Mutating an antibody Fv against an Ig-like domain-containing protein from Nonomuraea

The surface covered by the antibody is built mostly of β-strands, with a short helical turn and a loop alongside. It mixes arginines and glutamates with exposed aromatic and aliphatic side chains. All structures and binding outcomes described here are computed, not measured.

Target sequence: MVGWCIAVLGAAMLAAPSTQAAGGYICVTGEFSQGRVSAENCAGNGLRDVTVIIWYGDAGTYTCRNATFYPLASHLEATGCAV

Starting heavy and light variable domains: VH: EVQLQESGPSLVKPSQTLSLTCSVTGDSISSKLLSWIRKFPGNKLEYMGYITSSGNTYYHPSLKSRISITRDTSKNQHYLQLSSVTTEDTATYYCANGYFDYWGEGTLVTVSA VL: DIVLTQSPATLSVTPGDSVSLSCRASQSIGYLLHWYQQKSHESPRLLIKYEDERDSGIPSRFSGSGSGTDFTLSINSVETEDFGMYFCQQLYTDLHTFGGGTKLEIK

Structure prediction before any mutation:
Amino acid sequence: MVGWCIAVLGAAMLAAPSTQAAGGYICVTGEFSQGRVSAENCAGNGLRDVTVIIWYGDAGTYTCRNATFYPLASHLEATGCAV
Amino acid sequence: EVQLQESGPSLVKPSQTLSLTCSVTGDSISSKLLSWIRKFPGNKLEYMGYITSSGNTYYHPSLKSRISITRDTSKNQHYLQLSSVTTEDTATYYCANGYFDYWGEGTLVTVSA
Amino acid sequence: DIVLTQSPATLSVTPGDSVSLSCRASQSIGYLLHWYQQKSHESPRLLIKYEDERDSGIPSRFSGSGSGTDFTLSINSVETEDFGMYFCQQLYTDLHTFGGGTKLEIK
Repeated sequence: MVGWCIAVLGAAMLAAPSTQAAGGYICVTGEFSQGRVSAENCAGNGLRDVTVIIWYGDAGTYTCRNATFYPLASHLEATGCAV
Repeated sequence: EVQLQESGPSLVKPSQTLSLTCSVTGDSISSKLLSWIRKFPGNKLEYMGYITSSGNTYYHPSLKSRISITRDTSKNQHYLQLSSVTTEDTATYYCANGYFDYWGEGTLVTVSA
Repeated sequence: DIVLTQSPATLSVTPGDSVSLSCRASQSIGYLLHWYQQKSHESPRLLIKYEDERDSGIPSRFSGSGSGTDFTLSINSVETEDFGMYFCQQLYTDLHTFGGGTKLEIK
């Protein structure tokens, strides 16, 4: 686990919510199917046009149109995703 | 195609524990978040909580002392337990997937002496 | 908790009318808002996701707009099958609260 990634993404979670928040997530595990990402142990921010990096499972870097982040569970549901 | 189906008793006595099952077909629950929602008489929807694919849970603050959401990935089932029920827990109970594009049919649970 | 206030509570219309339903959030939620239709004895049906994206199979007469705190569901030329309840839901916080609903009924 790269500590600088967690710290940066964790600090970004304190940003005010907005309609133009571009950003990204780094997730330990995740699944990709039919343009959707469901991922665990994520840190990051962003609502639209986000980059999602998954280390294990369906590992890769995804660009997703919409992201719903669950900060209490560190869980991400993202849609409109492509490799 | 994903399908969700709630099952459990339709009548529960006050002070007992309400136990419901959500059966998922067409997808594995190990890769998806699942939510429980209830609809009270009078058309009010209440989000009850979720369980993630890793087993992390979140519960509505007003239910936190009485609610438990669990899962069995080998059976593709999720479970809702709500303890110490009262007549105010009478509602139609739904499960839904993490994208909210699939909902179960709902099951009416009546809490009555 | 984020409160979603839907208005009006009831909307009486004739088929063919165009209508707009309002959902206002107590704080900014970006565009993390879904719209649902629910008919009697049915499960909620996702209509609009993420503020303005129609779910698969939803007719083009339904559209969503807004952002931040103010959101609108528009129905152009209401059809008889459109009568029922409409709910908004926010996904910005872990507690995915719903609005109180708008009843669309025949005049």

Residues are numbered sequentially along each chain, not by an antibody numbering scheme. Antibody residues are labelled heavy or light. Each trial mutates the reference, the best design so far, and is compared with it.

Trial 1. Heavy Y50R, N56Q and G98L are made together. Heavy Tyr50 lies against target Tyr70 and Ala73, heavy Asn56 hydrogen-bonds to the Ala73 backbone, and heavy Gly98 grazes target Tyr70 and Glu77. Evaluated against the target, the variant shows a large loss in predicted affinity and is discarded. No reliable pose emerges. Lost aromatic packing or crowding at heavy position 98 could be responsible, but the mutations cannot be separated.

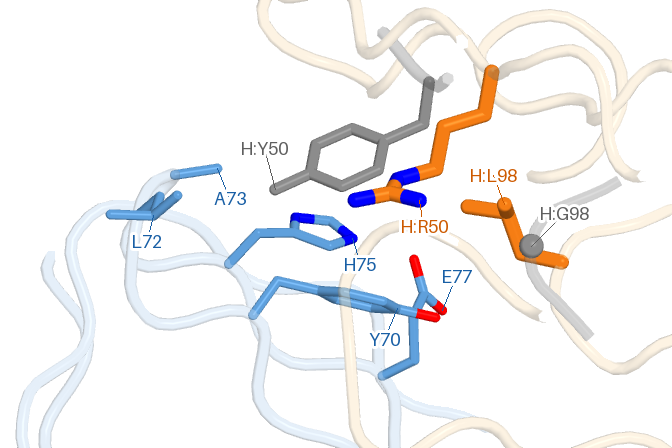
Heavy Y50R and G98L near target Tyr70, Leu72, Ala73, His75 and Glu77, with old side chains gray, new ones orange and target residues blue. Dashes in these pictures mark polar contacts in a single prediction; the discussion ignores those that don't recur across predictions.

Trial 2. Heavy Y99F removes a hydroxyl from CDR-H3. The tyrosine rests on target Arg36, Glu77 and Thr79 and hydrogen-bonds to Glu77 and the Val37 backbone. The bottom line is improved predicted binding, and the variant becomes the reference. Phenylalanine keeps the packing without the hydrogen bonds, which perhaps never repay the cost of stripping water from the hydroxyl.

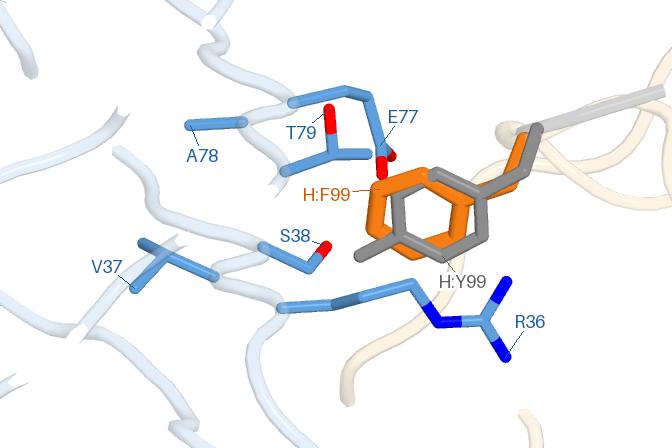
Heavy Y99F beside target Arg36, Val37, Ser38, Glu77, Ala78 and Thr79.

Trial 3. Light Y31F makes the same substitution in CDR-L1, where the tyrosine leans on target Arg48. The variant is predicted to bind less strongly than the reference and is dropped. Phenylalanine still meets Arg48, so the contacts do not explain the loss. A polar group may be preferable beside this charge.

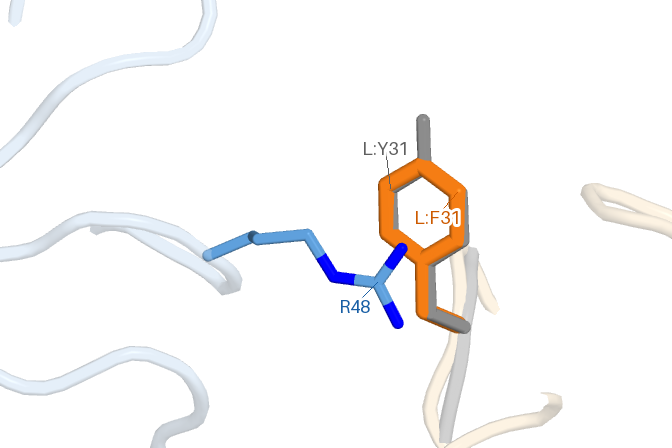
Light Y31F beside target Arg48.

Trial 4. Heavy T52H enlarges a CDR-H2 residue that touches target His75. Think of it as a neutral mutation for predicted binding, so the reference stands. The histidine hydrogen-bonds to target Glu40 and His75 and reaches Ala73. However, heavy Ser53 loses its bond to Glu40, and heavy Leu33 and Tyr50 give up some packing. Gains and losses appear to cancel.

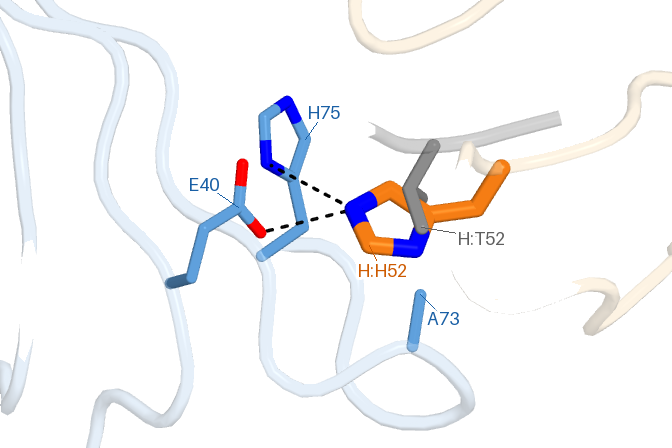
Heavy T52H with target Glu40, Ala73 and His75.

Trial 5. Heavy L33N puts an amide in place of a leucine nestled against target Tyr70 and His75. In the prediction, this binder falls far short of the reference and is set aside. It has no dependable pose. The two rings probably need a nonpolar partner, a role that asparagine fills poorly.

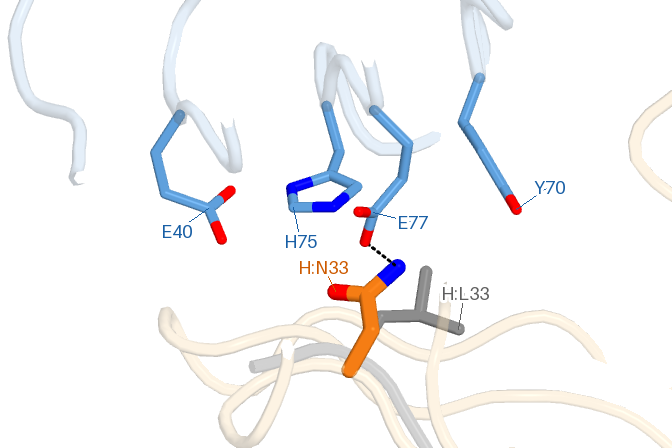
Heavy L33N near target Glu40, Tyr70, His75 and Glu77.

Trial 6. Heavy T52G removes the threonine side chain that touches target His75. The computed result is a large loss in affinity, and the reference is unchanged. Glycine makes no consistent target contact, and light Asp94 parts from target Leu72. Since threonine and histidine both serve here, the position seems to need a side chain to meet His75 or steady the loop.

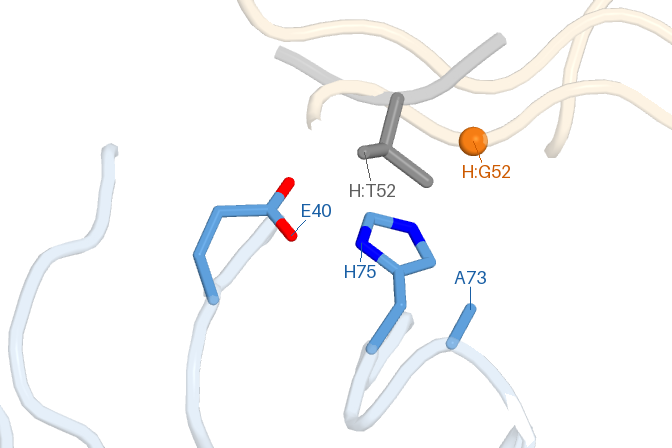
Heavy T52G with target Glu40, Ala73 and His75.

Trial 7. Heavy Y50G and S53A accompany light Y50W. Heavy Tyr50 contacts target Tyr70 and Ala73, and heavy Ser53 hydrogen-bonds to target Glu40. Light Tyr50 lies over target Asn66 and Thr79, bonding to Thr68 and, through its backbone, to Arg48. The upshot is much poorer predicted binding, and none is kept. No trustworthy pose is found. As in trial 1, heavy Tyr50 is gone, which suggests but does not establish its importance.

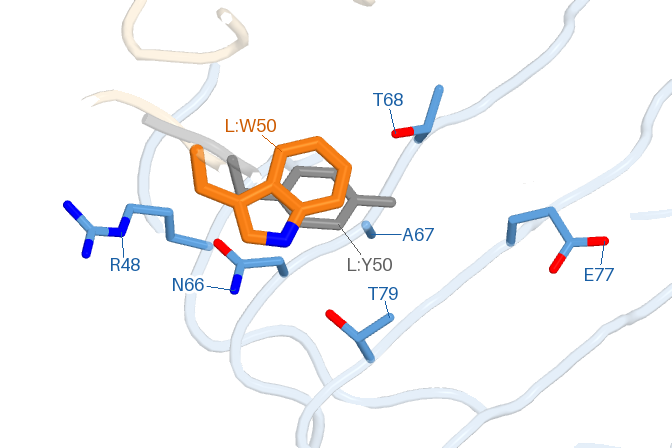
Light Y50W among target Arg48, Asn66, Ala67, Thr68, Glu77 and Thr79.

Trial 8. Light L32Q makes polar a CDR-L1 residue that touches target Leu47. This variant is expected to bind more strongly than the reference, and replaces it. Glutamine retains the Leu47 contact and adds a hydrogen bond to the target Ala67 backbone. Light Tyr50 now reaches Ala67 and light Tyr92 reaches Leu47, although light Leu91 leaves target Thr68. Glutamine likely fits because its methylenes can cover the leucine while its amide satisfies a backbone group.

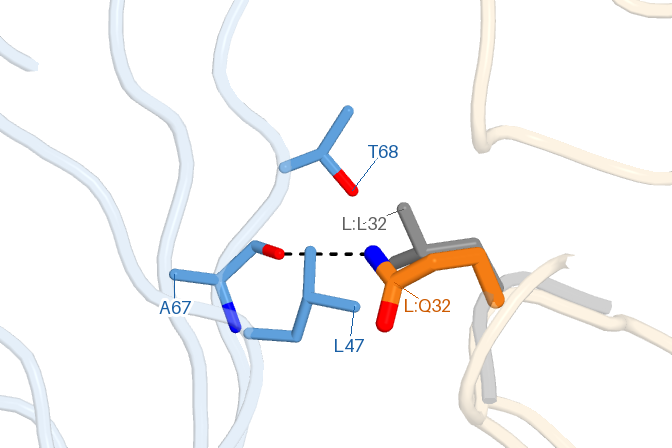
Light L32Q with target Leu47, Ala67 and Thr68.

Trial 9. Light Y50K, E51Y and H96Y are combined. Light Tyr50 spans target Arg48, Asn66, Ala67, Thr68 and Thr79. Light Glu51 forms a salt bridge with Arg48, and light His96 hydrogen-bonds to target Tyr70. The set amounts to a severe downgrade in predicted binding and is not retained. Lysine makes hydrogen bonds but loses the ring's packing, light Tyr51 only skims Arg48, and light Tyr96 touches Tyr70 without bonding. Light Gln32 also loses its bond to Ala67. Any of these changes could contribute.

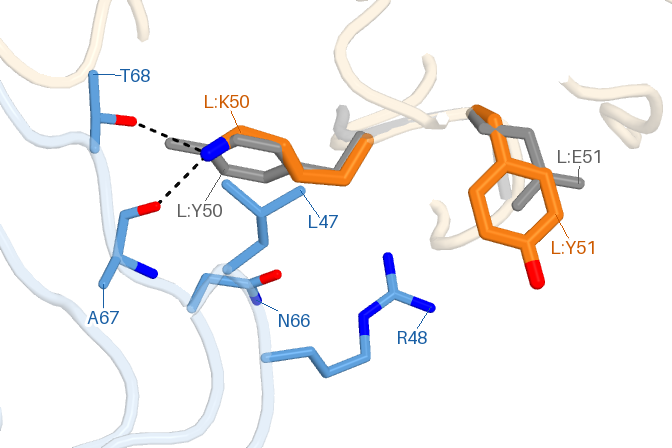
Light Y50K and E51Y near target Leu47, Arg48, Asn66, Ala67 and Thr68, with the old binder superimposed on the new pose.

Trial 10. Heavy K32R and L33D join light G30R. Heavy Lys32 pairs with target Glu31 and touches Ser38, heavy Leu33 meets target Tyr70 and His75, and light Gly30 brushes target Leu47. The binder is computed to underperform the reference by a wide margin and is discarded. Heavy Arg32 keeps the salt bridge, and light Arg30 contacts Leu47. Heavy Asp33 bonds to His75 but abandons Tyr70 and sits near the like charge of target Glu77. Given trial 5, losing the leucine is the likeliest cause, though it is not isolated here.

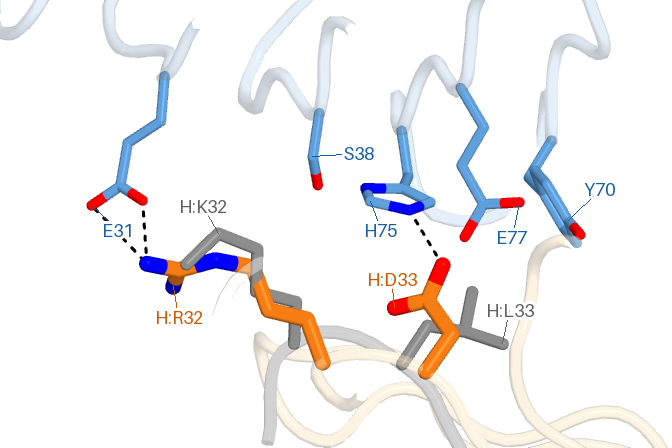
Heavy L33D and K32R with target Glu31, Ser38, Tyr70, His75 and Glu77.

Trial 11. Heavy S28G and D101L come with light Y92R. Heavy Ser28 has no regular target contact, heavy Asp101 forms a salt bridge with target Arg36, and light Tyr92 lies against target Leu47. The prediction is a loss in affinity, so the reference stays. Light Arg92 preserves the Leu47 contact, while heavy Gly28 and Leu101 hardly reach target Glu31 and Arg36, respectively. The missing salt bridge is one plausible cause.

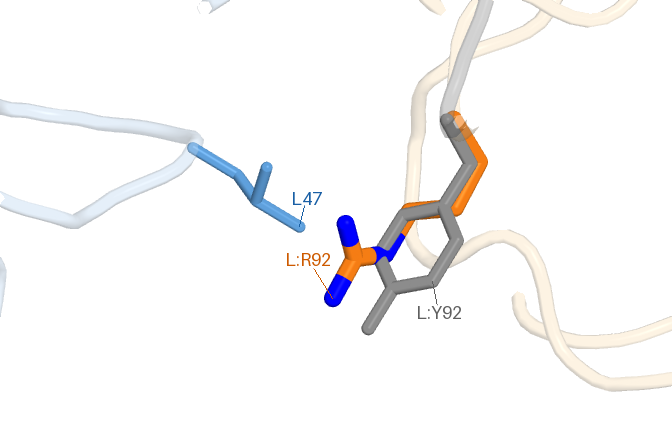
Light Y92R beside target Leu47.

Trial 12. Light Y31H exchanges the tyrosine against target Arg48 for a smaller ring. On balance, predicted binding is unaffected, and the mutation is not carried forward. Histidine stays against Arg48 and hydrogen-bonds to it. Together with trial 3, this suggests that the site prefers a ring with a polar group.

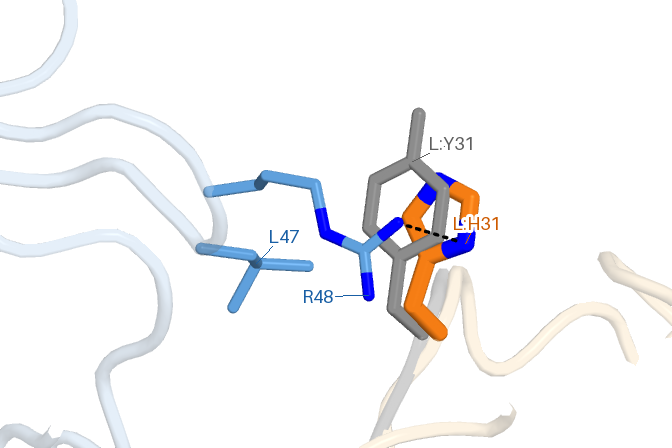
Light Y31H with target Leu47 and Arg48.

Trial 13. Heavy D101M replaces the aspartate paired with target Arg36. The variant is modelled as binding far less strongly than the reference and is dropped. Methionine touches Arg36 but cannot balance its charge, and heavy Lys32, Tyr50 and Tyr58 each lose packing. With trial 11, this points to a need for the acid, whether for the salt bridge or for the shape of CDR-H3.

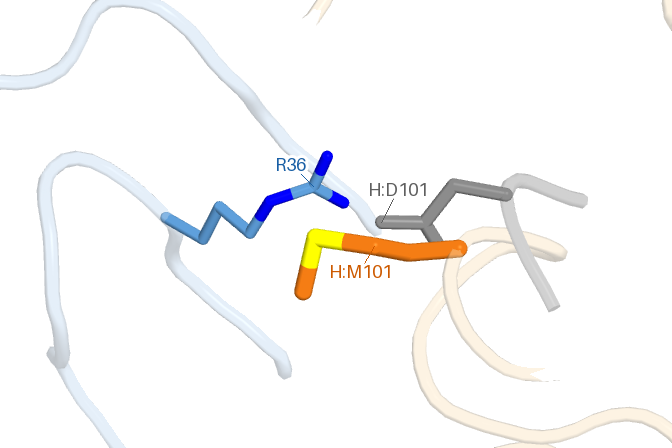
Heavy D101M beside target Arg36.

Trial 14. Heavy I29L, G98P and F99N are introduced together. Heavy Ile29 has no lasting target contact, heavy Gly98 grazes target Tyr70 and Glu77, and heavy Phe99 covers target Arg36, Glu77 and Thr79. Count the combination as an upgrade to predicted binding, making it the new reference. Heavy Leu29 settles against target Glu31, Ser33 and Arg36, heavy Ser28 bonds to Glu31, and heavy Pro98 meets Glu77. Heavy Asn99 retains only faint contacts. The new packing, and perhaps a stiffer loop, may outweigh the lost ring, but no single mutation can be credited.

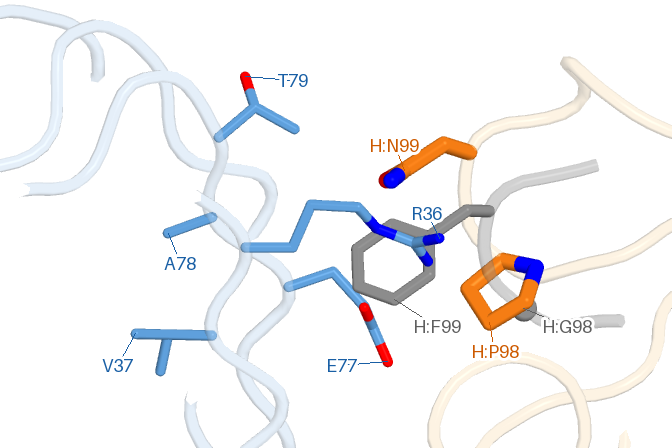
Heavy F99N and G98P with target Arg36, Val37, Glu77, Ala78 and Thr79.

Trial 15. Heavy S30D adds a negative charge where serine just reaches target Arg36. The binder is predicted to perform like the reference, which is retained. Aspartate does form a salt bridge with Arg36, but the cost of desolvating the pair may offset the attraction.

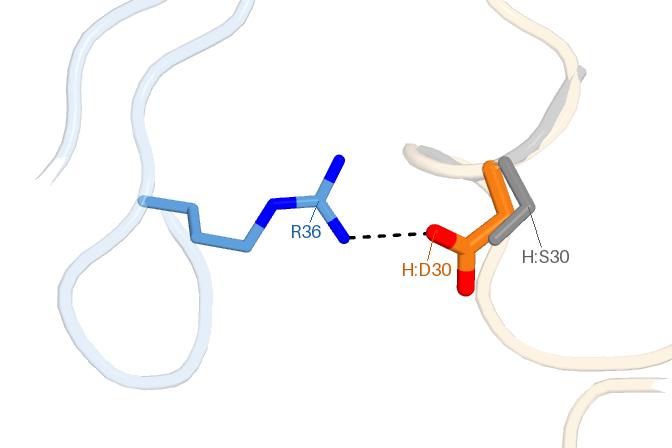
Heavy S30D beside target Arg36.

The best design comes from trial 14 and carries heavy I29L, G98P and Y99N (by way of phenylalanine) with light L32Q. It is predicted to bind far better than the starting design, with a confidently modelled interface.

Final sequences: VH: EVQLQESGPSLVKPSQTLSLTCSVTGDSLSSKLLSWIRKFPGNKLEYMGYITSSGNTYYHPSLKSRISITRDTSKNQHYLQLSSVTTEDTATYYCANPNFDYWGEGTLVTVSA VL: DIVLTQSPATLSVTPGDSVSLSCRASQSIGYQLHWYQQKSHESPRLLIKYEDERDSGIPSRFSGSGSGTDFTLSINSVETEDFGMYFCQQLYTDLHTFGGGTKLEIK

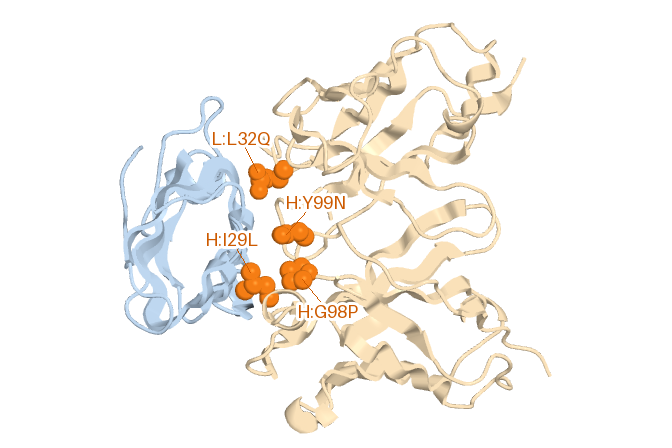
The whole final complex, with the target pale blue, the binder pale orange and side chains that differ from the start as orange spheres.

Around target Tyr70 and His75, the predictions favor nonpolar leucine at heavy 33 and threonine or histidine at heavy 52. Tyrosine at heavy 50 also appears valuable, although it is only ever replaced alongside other residues. Along target Leu47, Arg48 and the strand from Arg65 to Thr68, they favor a polar ring at light 31 and glutamine at light 32. The best design also keeps light Tyr50 there, with acids at light 51 to 53 facing the arginines.

Near target Glu31, Arg36 and Glu77, the predictions favor heavy Leu29, Pro98 and Asn99 as a set, with no need for an aromatic ring at heavy 99. They also favor keeping heavy Asp101, though its salt bridge is not among the final model's contacts. The choices to avoid are small polar or acidic residues at heavy 33, glycine at heavy 52, phenylalanine at light 31 and nonpolar residues at heavy 101. An extra hydrogen bond or salt bridge does not by itself ensure better predicted binding.